# Side-chain recognition between a nanobody and GreA

The nanobody in this study covers a surface of the bacterial transcription elongation factor GreA made of several β-strands, their neighbouring loops and a short stretch of helix. The surface mixes nonpolar side chains with polar groups and exposed backbone.

Target sequence: MAYNYITQEGYDKILAELAELESVQRPEISRQIAEARDKGDLSENAEYDAAKEAQGILETKIAQLKGLIANARIIDESQVSTESVQILNKVTIKNVKTGVVMAYTLVSDSEANLKENKISVNTPIAQGLMGKKIGDLVSIKVPSGLVEFEIIDITL

Starting nanobody sequence: QWQLVESGGGLVQAGGSLRLSCTASGFTFSSYLMGWYRQTAGNEREWVAFIQFGTTTTYADSVKGRFTISRDNAKNTVYLQMNSLKPEDTAVYYCAAFLIDDEDLDVTEEYWGQGTPVTVSS

In silico complex, binder last:
């Protein structure tokens, strides 16, 4: 059992998505199922099967979101330190071999999005960075081998 | 075949401004982290600025507040706006493109431009 540490903004986004699924999409799929059933012939079975499949996908998503809410612990961003790397920190790292500098914000799995430069604290890279300080050299074992980073900055 | 072509370098007086441009071809520009490096004679290249996916930018402390990196994915071009230039900014400036592995954040491809010299006179 693991807590879903999340920002207030992230929590509110999950609530909004859940509300949309439950108040809009669930009734629409229920309507589609009822319409397919009312047609009463062999072609109706294909429409019914498709609607039931969509219902299954929807209900799985709803259950996943409810699980995230039930396990959520909202982090007070004003209490987050940058003395050493922790969740919600923006960590600026330099690849020692290449000199490439990049910055990532450490977040929960539910908020992870590489296109927004947010990586989950559960990734090997993030685990290697946790607890480290500016100036530390971090060697991280990844599927491609060993990658070494220098921590240049820790901010919010 | 890939290409990075830098332009905009030159001689400028201290306090002045220059805008460097780097136009890319031969790879999917929007998928690459773009950066500027600089090098003085006898020293290692040092990073100046990087621009990641979206709008995330990172600057070296020595240029923060004075330099701005930006990209135009439609024109396959990355820019470095250099304001309030100082004599210590004198260097050859290199455009670079890096492809980062999504899983391990290691560099899988890197491309370098030929460099464009910038001289800031006192």
């Amino acid at each position: 059992m693991a807590y879903n540490y999340i920002t207030q903004e992230g929590y509110d986004k999950i609530l909004a998505e859940l509300a949309e699924l439950e108040s809009v999409q669930r009734p629409e799929i229920s309507r589609q199922i009822a319409e397919a059933r009312d047609k009463g012939d062999l072609s109706e079975n294909a429409e019914y099967d498709a609607a039931k499949e969509a219902q299954g996908i929807l209900e799985t998503k709803i259950a996943q979101l409810k699980g995230l809410i039930a396990n959520a612990r909202i982090i007070d961003e004003s209490q987050v330190s940058t003395e050493s790397v922790q969740i919600l920190n923006k960590v600026t790292i330099k690849n020692v071999k290449t000199g490439v500098v990049m910055a990532y914000t450490l977040v929960s799995d539910s908020e992870a999005n590489l296109k927004e430069n947010k990586i989950s604290v559960n990734t090997p890279i993030a685990q290697g960075l946790m607890g480290k300080k500016i100036g530390d050299l971090v060697s991280i074992k990844v599927p491609s081998g060993l990658v070494e980073f220098e921590i240049i900055d820790i901010t919010l | 075949q890939w290409q990075l072509v830098e332009s905009g370098g030159g001689l400028v007086q201290a306090g002045g401004s220059l805008r460097l441009s780097c136009t890319a071809s031969g790879f999917t520009f929007s998928s690459y982290l773009m950066g500027w490096y600089r090098q003085t004679a006898g020293n290692e290249r040092e990073w100046v600025a990087f621009i990641q996916f979206g709008t995330t930018t990172t600057y070296a402390d020595s240029v923060k507040g004075r330099f701005t990196i930006s990209r135009d994915n439609a024109k396959n071009t990355v820019y470095l706006q250099m304001n309030s230039l100082k004599p210590e900014d004198t260097a050859v400036y290199y455009c670079a493109a890096f492809l980062i592995d999504d899983e391990d954040l290691d560099v899988t491809e890197e491309y370098w431009g030929q460099g464009t010299p910038v001289t800031v006179s006192s």

Residues are numbered sequentially along each chain, not by an antibody scheme. All structures and outcomes come from computation, and none has been measured in the laboratory. Each variant is made from the running best, initially the starting nanobody, and compared with it.

1. The first swap is glutamate 110 to tyrosine, in the binder's CDR3, where the glutamate only grazes target Thr98. The change is predicted to be harmful, and the starting design remains the running best. The variant cannot be placed reliably on the target, so its contacts offer no explanation.

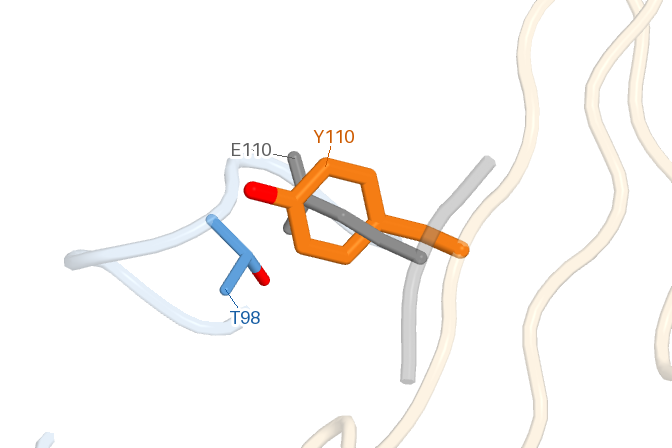
Glutamate 110 to tyrosine beside target Thr98, with the old side chain in gray, the new one in orange and the target in blue. Each close-up shows one of several predicted models, with close polar atoms joined by dashes; the description keeps to bonds found in a majority of the models.

2. In CDR2, threonine 58 to histidine replaces a side chain that rests on the target's strand residues Thr92 and Val101. This swap is predicted to be helpful and enters the running best. His58 lies across target Val101, Met102 and Ala103, while the hydrogen bonds from binder Asp104 to target Ser144 and from binder Asp106 to target Asn95 disappear. A flat side chain without threonine's β-branch may sit more comfortably against this strand.

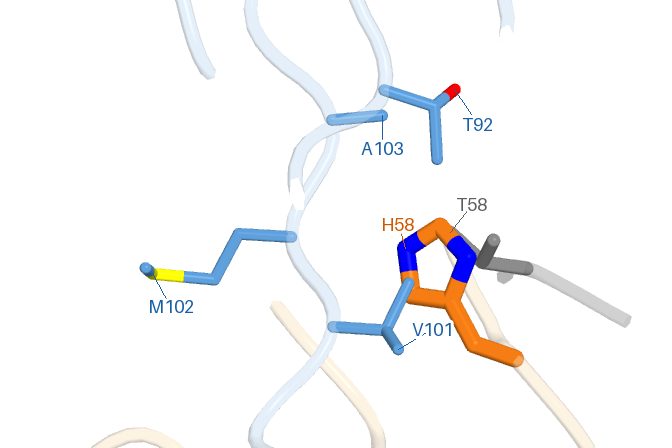
Threonine 58 to histidine, with target Thr92, Val101, Met102 and Ala103.

3. Aspartate 104 to tyrosine alters a CDR3 residue that touches target Val142. The prediction is that it helps, and Tyr104 is carried forward. The tyrosine keeps the Val142 contact and also reaches target Pro124 and Pro143. Proline rings and valine present nonpolar faces, which probably suit a broad aromatic ring better than a short, strongly hydrated carboxylate.

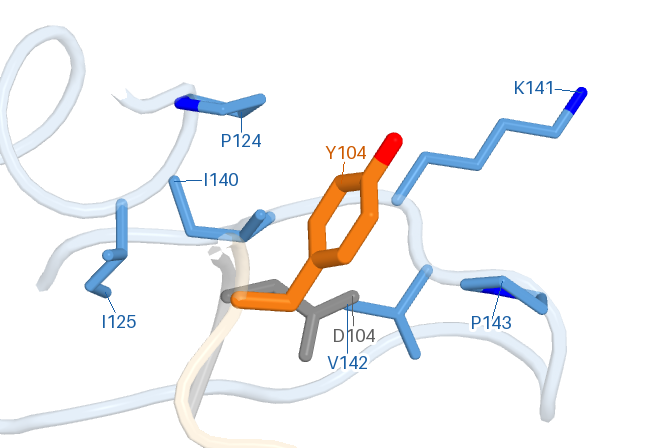
Aspartate 104 to tyrosine among target Pro124, Ile140, Val142 and Pro143.

4. This variant combines serine 31 to alanine, in CDR1, with tyrosine 104 to methionine. The serine brushes target Lys115, and the tyrosine lies against target Pro124, Val142 and Pro143. Together the swaps are predicted to be very harmful, and neither is kept. Ala31 has no lasting contact, while Met104 retains Pro124 and Val142 but misses Pro143. A flexible chain may be a poor substitute for the ring, although the effects of the two swaps cannot be separated.

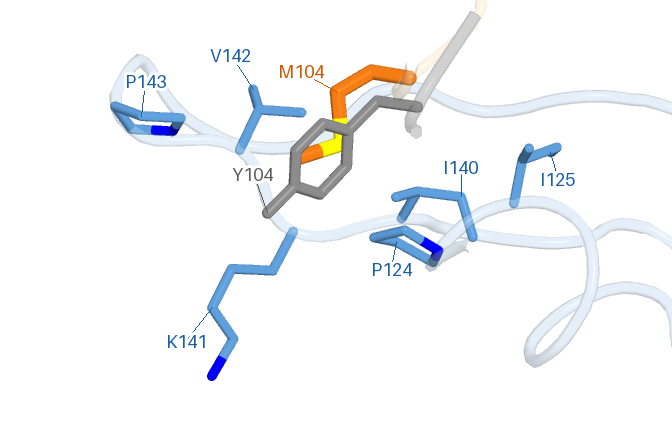
Tyrosine 104 to methionine, with target Pro124, Val142 and Pro143.

5. Glutamine 52 to tryptophan, in CDR2, accompanies isoleucine 100 to methionine, in CDR3. The glutamine touches target Met102 and Ala103 and forms hydrogen bonds with the Ala103 backbone and target Asn117; the isoleucine also meets Met102. The pair is predicted to be severely harmful, so the running best stands. No trustworthy arrangement of the complex emerges. A bulky indole is unlikely to reproduce the glutamine's hydrogen bonds, though the methionine may share the blame.

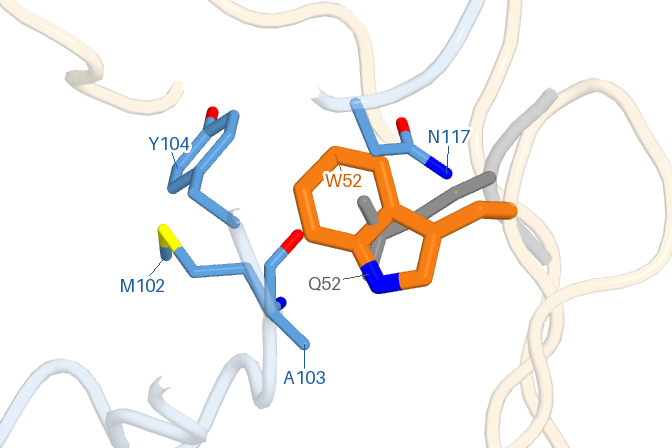
Glutamine 52 to tryptophan near target Met102, Ala103 and Asn117.

6. Glutamate 103 to glutamine removes a charge from a CDR3 residue whose backbone is hydrogen-bonded to that of target Ile125. The swap is predicted to be harmless, but it brings no clear gain and is not adopted. Gln103 preserves the bond and also touches target Pro124. The tolerance plausibly arises because a bond between backbones does not require a charged side chain.

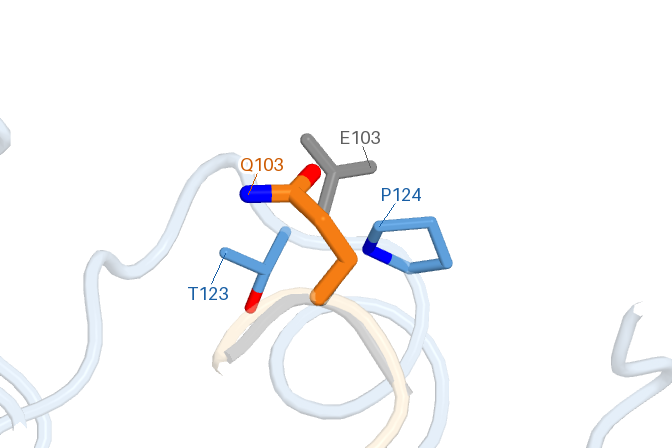
Glutamate 103 to glutamine beside target Thr123 and Pro124.

7. Aspartate 106 to glutamate lengthens a CDR3 residue that, in the running best, contacts target Val142 and forms a hydrogen bond with target Ser144. Predicted to be harmless, the change leaves the running best as it is. Glu106 makes the same contacts, suggesting that this target loop accommodates the extra methylene without profiting from it.

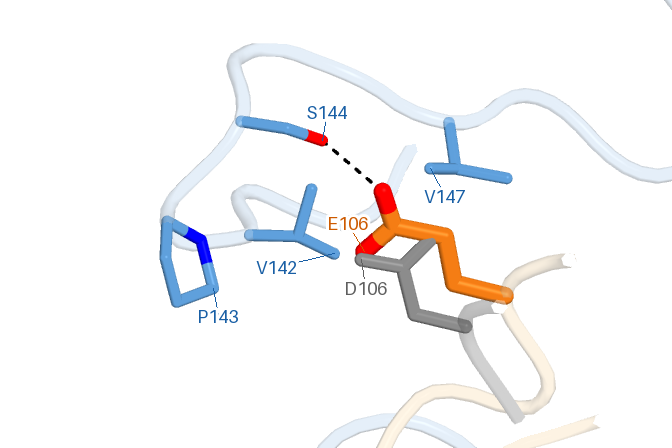
Aspartate 106 to glutamate, with target Val142, Pro143, Ser144 and Val147.

8. Tyrosine 104 to aspartate is paired with glutamate 109 to tyrosine, both in CDR3. The original tyrosine covers target Pro124, Val142 and Pro143, whereas the glutamate has no regular partner on the target. This combination is predicted to be strongly harmful and is set aside. Asp104 reaches only Val142, Tyr109 finds no stable contact, and binder Leu105 parts from target Ile119. The result agrees with variant 3 and suggests that a ring at 109 cannot make up for one removed from 104.

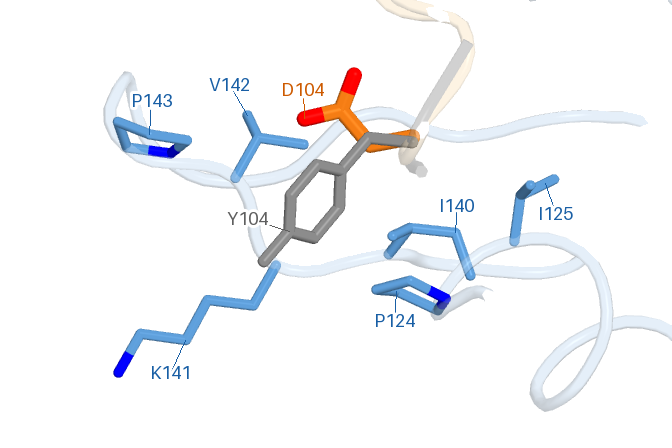
Tyrosine 104 to aspartate, with target Pro124, Val142 and Pro143.

9. Tyrosine 104 to lysine, made alone, puts a long cationic chain in place of the ring that meets target Pro124, Val142 and Pro143. The predicted harm is large, and tyrosine stays. The modelled complex is too uncertain for contacts to be assigned. Taken with the aspartate results, the outcome suggests that neither charge suits this nonpolar patch.

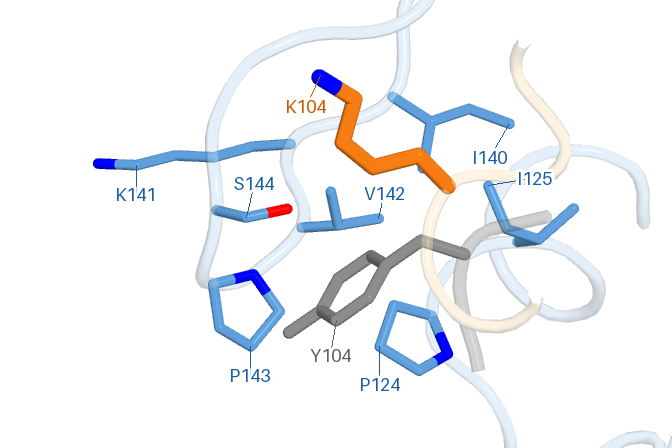
Tyrosine 104 to lysine near target Pro124, Val142, Pro143 and Ser144.

10. Histidine 58 to asparagine shrinks the CDR2 residue spanning target Val101, Met102 and Ala103. This is predicted to be harmless, with so little difference that histidine is retained. Asn58 touches only Val101, so histidine's wider contacts do not by themselves explain its advantage over threonine. What histidine and asparagine share, a planar polar group and no β-branch, may matter more.

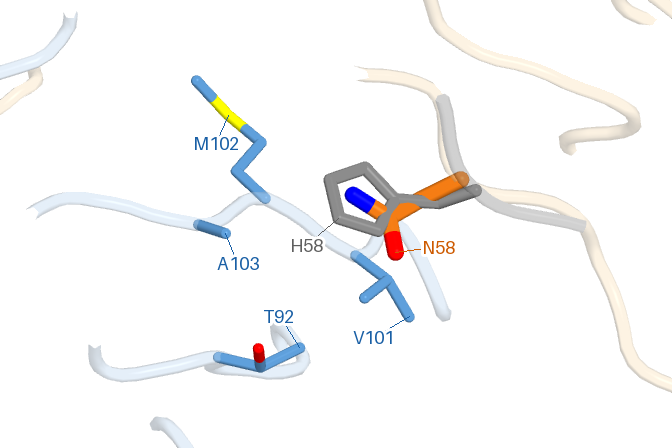
Histidine 58 to asparagine, with target Thr92, Val101, Met102 and Ala103.

11. Adjacent binder residues change together: glutamate 103 to tryptophan and tyrosine 104 to isoleucine. The glutamate supplies the backbone hydrogen bond to target Ile125, and the tyrosine rests on target Pro124, Val142 and Pro143. The variant is predicted to be very harmful and is dropped. Trp103 lies against target Thr123 and Pro124 without the backbone bond, and Ile104 keeps only Val142. Either loss could be responsible, and added hydrophobic bulk at 103 does not appear to compensate.

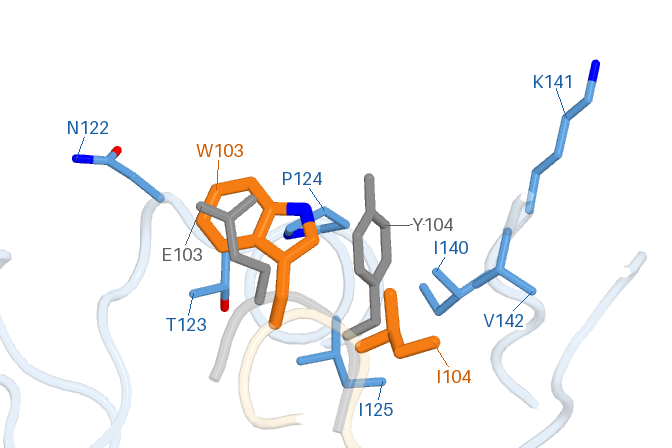
Glutamate 103 to tryptophan and tyrosine 104 to isoleucine, with target Thr123, Pro124, Ile125 and Val142.

12. Phenylalanine 53 to valine, in CDR2, comes with aspartate 106 to asparagine. The phenylalanine leans on target Leu114 and Lys115, and its backbone forms a hydrogen bond with target Asn117; the aspartate engages target Val142 and Ser144. The two swaps are predicted to be helpful together, and both join the running best. Val53 only skims Lys115, Asn106 shifts to target Val147, and binder Leu105 loses touch with target Ile119. These sparser contacts do not account for the gain, and neither swap can be credited alone.

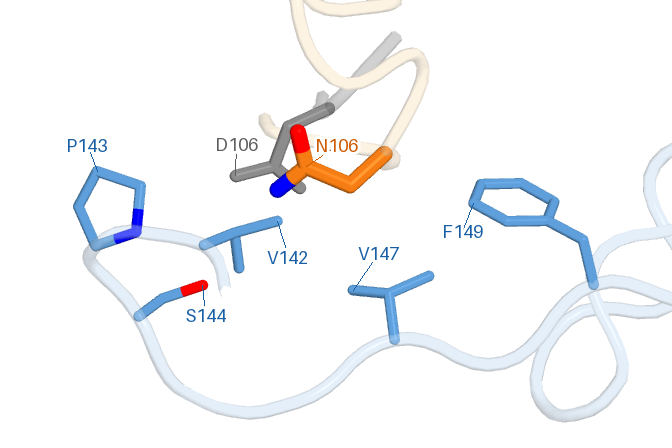
Aspartate 106 to asparagine among target Val142, Ser144, Val147 and Phe149.

13. Tyrosine 104 to phenylalanine removes the hydroxyl from a ring that now contacts target Ile140 as well as Pro124, Val142 and Pro143. The removal is predicted to be harmless, and the running best keeps its tyrosine. Phe104 touches the same residues, which implies that the ring does the work and the hydroxyl adds little.

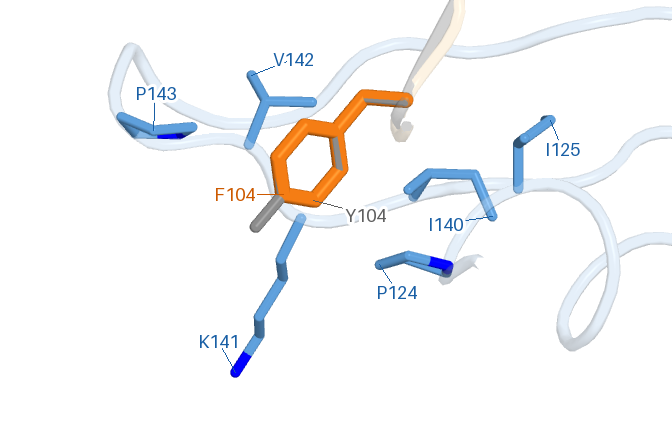
Tyrosine 104 to phenylalanine, with target Pro124, Ile140, Val142 and Pro143.

14. Phenylalanine 98 to tryptophan enlarges a CDR3 ring that sits on target Val100. The larger ring is predicted to be harmful and is not kept. Trp98 still meets Val100 but gains no partner, and the hydrogen bond from binder framework Tyr37 to the backbone of target Thr98 is lost. The extra bulk may disturb the fit nearby.

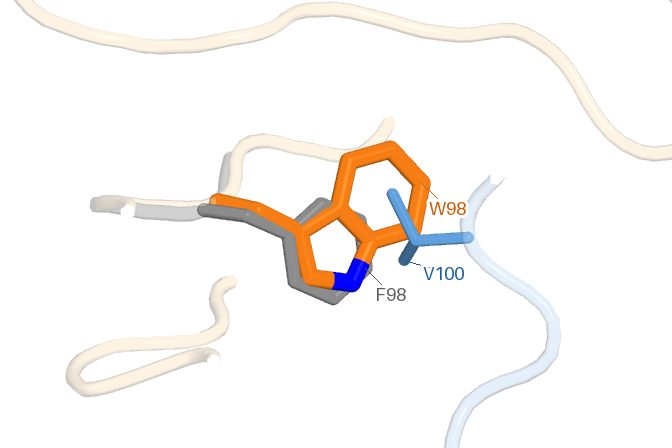
Phenylalanine 98 to tryptophan beside target Val100.

15. Valine 53 to tyrosine is combined with tyrosine 104 to aspartate. The valine hardly reaches target Lys115, while the ring at 104 covers target Pro124, Ile140, Val142 and Pro143. The net effect is predicted to be harmful, leaving the running best unchanged. Tyr53 settles on target Leu114 and Lys115, but Asp104 holds only Val142. Elsewhere, binder Ser31 gains a hydrogen bond to target Lys115, binder Leu105 regains target Ile119, and binder Leu33 leaves target Val100. Losing the ring at 104 probably outweighs the added contacts.

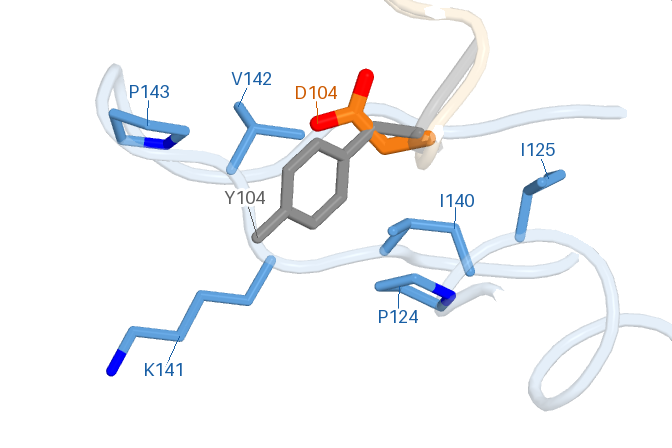
Tyrosine 104 to aspartate near target Pro124, Ile140, Val142 and Pro143.

The best design overall is variant 12, which carries phenylalanine 53 to valine, threonine 58 to histidine, aspartate 104 to tyrosine and aspartate 106 to asparagine. It is predicted to be far better than the starting nanobody, and its interface is modelled with confidence.

Final nanobody sequence: QWQLVESGGGLVQAGGSLRLSCTASGFTFSSYLMGWYRQTAGNEREWVAFIQVGTTTHYADSVKGRFTISRDNAKNTVYLQMNSLKPEDTAVYYCAAFLIDDEYLNVTEEYWGQGTPVTVSS

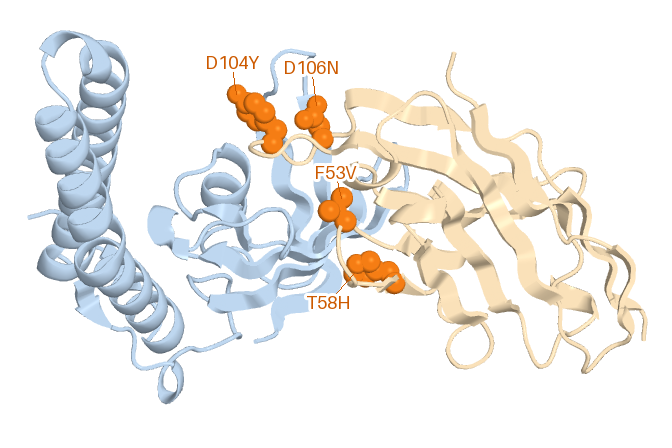
The whole final complex, with GreA in pale blue, the nanobody in pale orange and the side chains that differ from the start as orange spheres.

Against this surface, the predictions most clearly favor an aromatic ring at binder position 104, either tyrosine or phenylalanine, laid against target Pro124, Ile140, Val142 and Pro143. They prefer histidine or asparagine to threonine at binder position 58, beside target Val101. Binder Val53 and Asn106 are favored as a pair, for reasons the contacts leave open. At binder position 103, glutamate and glutamine both preserve the backbone bond to target Ile125.

The rest of the modelled interface is largely nonpolar. Binder Leu33, Trp47, Phe50 and Phe98 cover target Val100 and Val101, while binder Ile100 and Leu105 meet target Met102. Hydrogen bonds from binder Tyr37, Gln52 and Thr56 add polar anchors. Most of these positions are not varied here, so their ideal side chains remain unknown.

The predictions disfavor aspartate or lysine at binder position 104, tryptophan at 98 and tyrosine at 110. On the weaker evidence of paired swaps, they also argue against methionine or isoleucine at 104, tryptophan at 103, and tryptophan at 52 together with methionine at 100.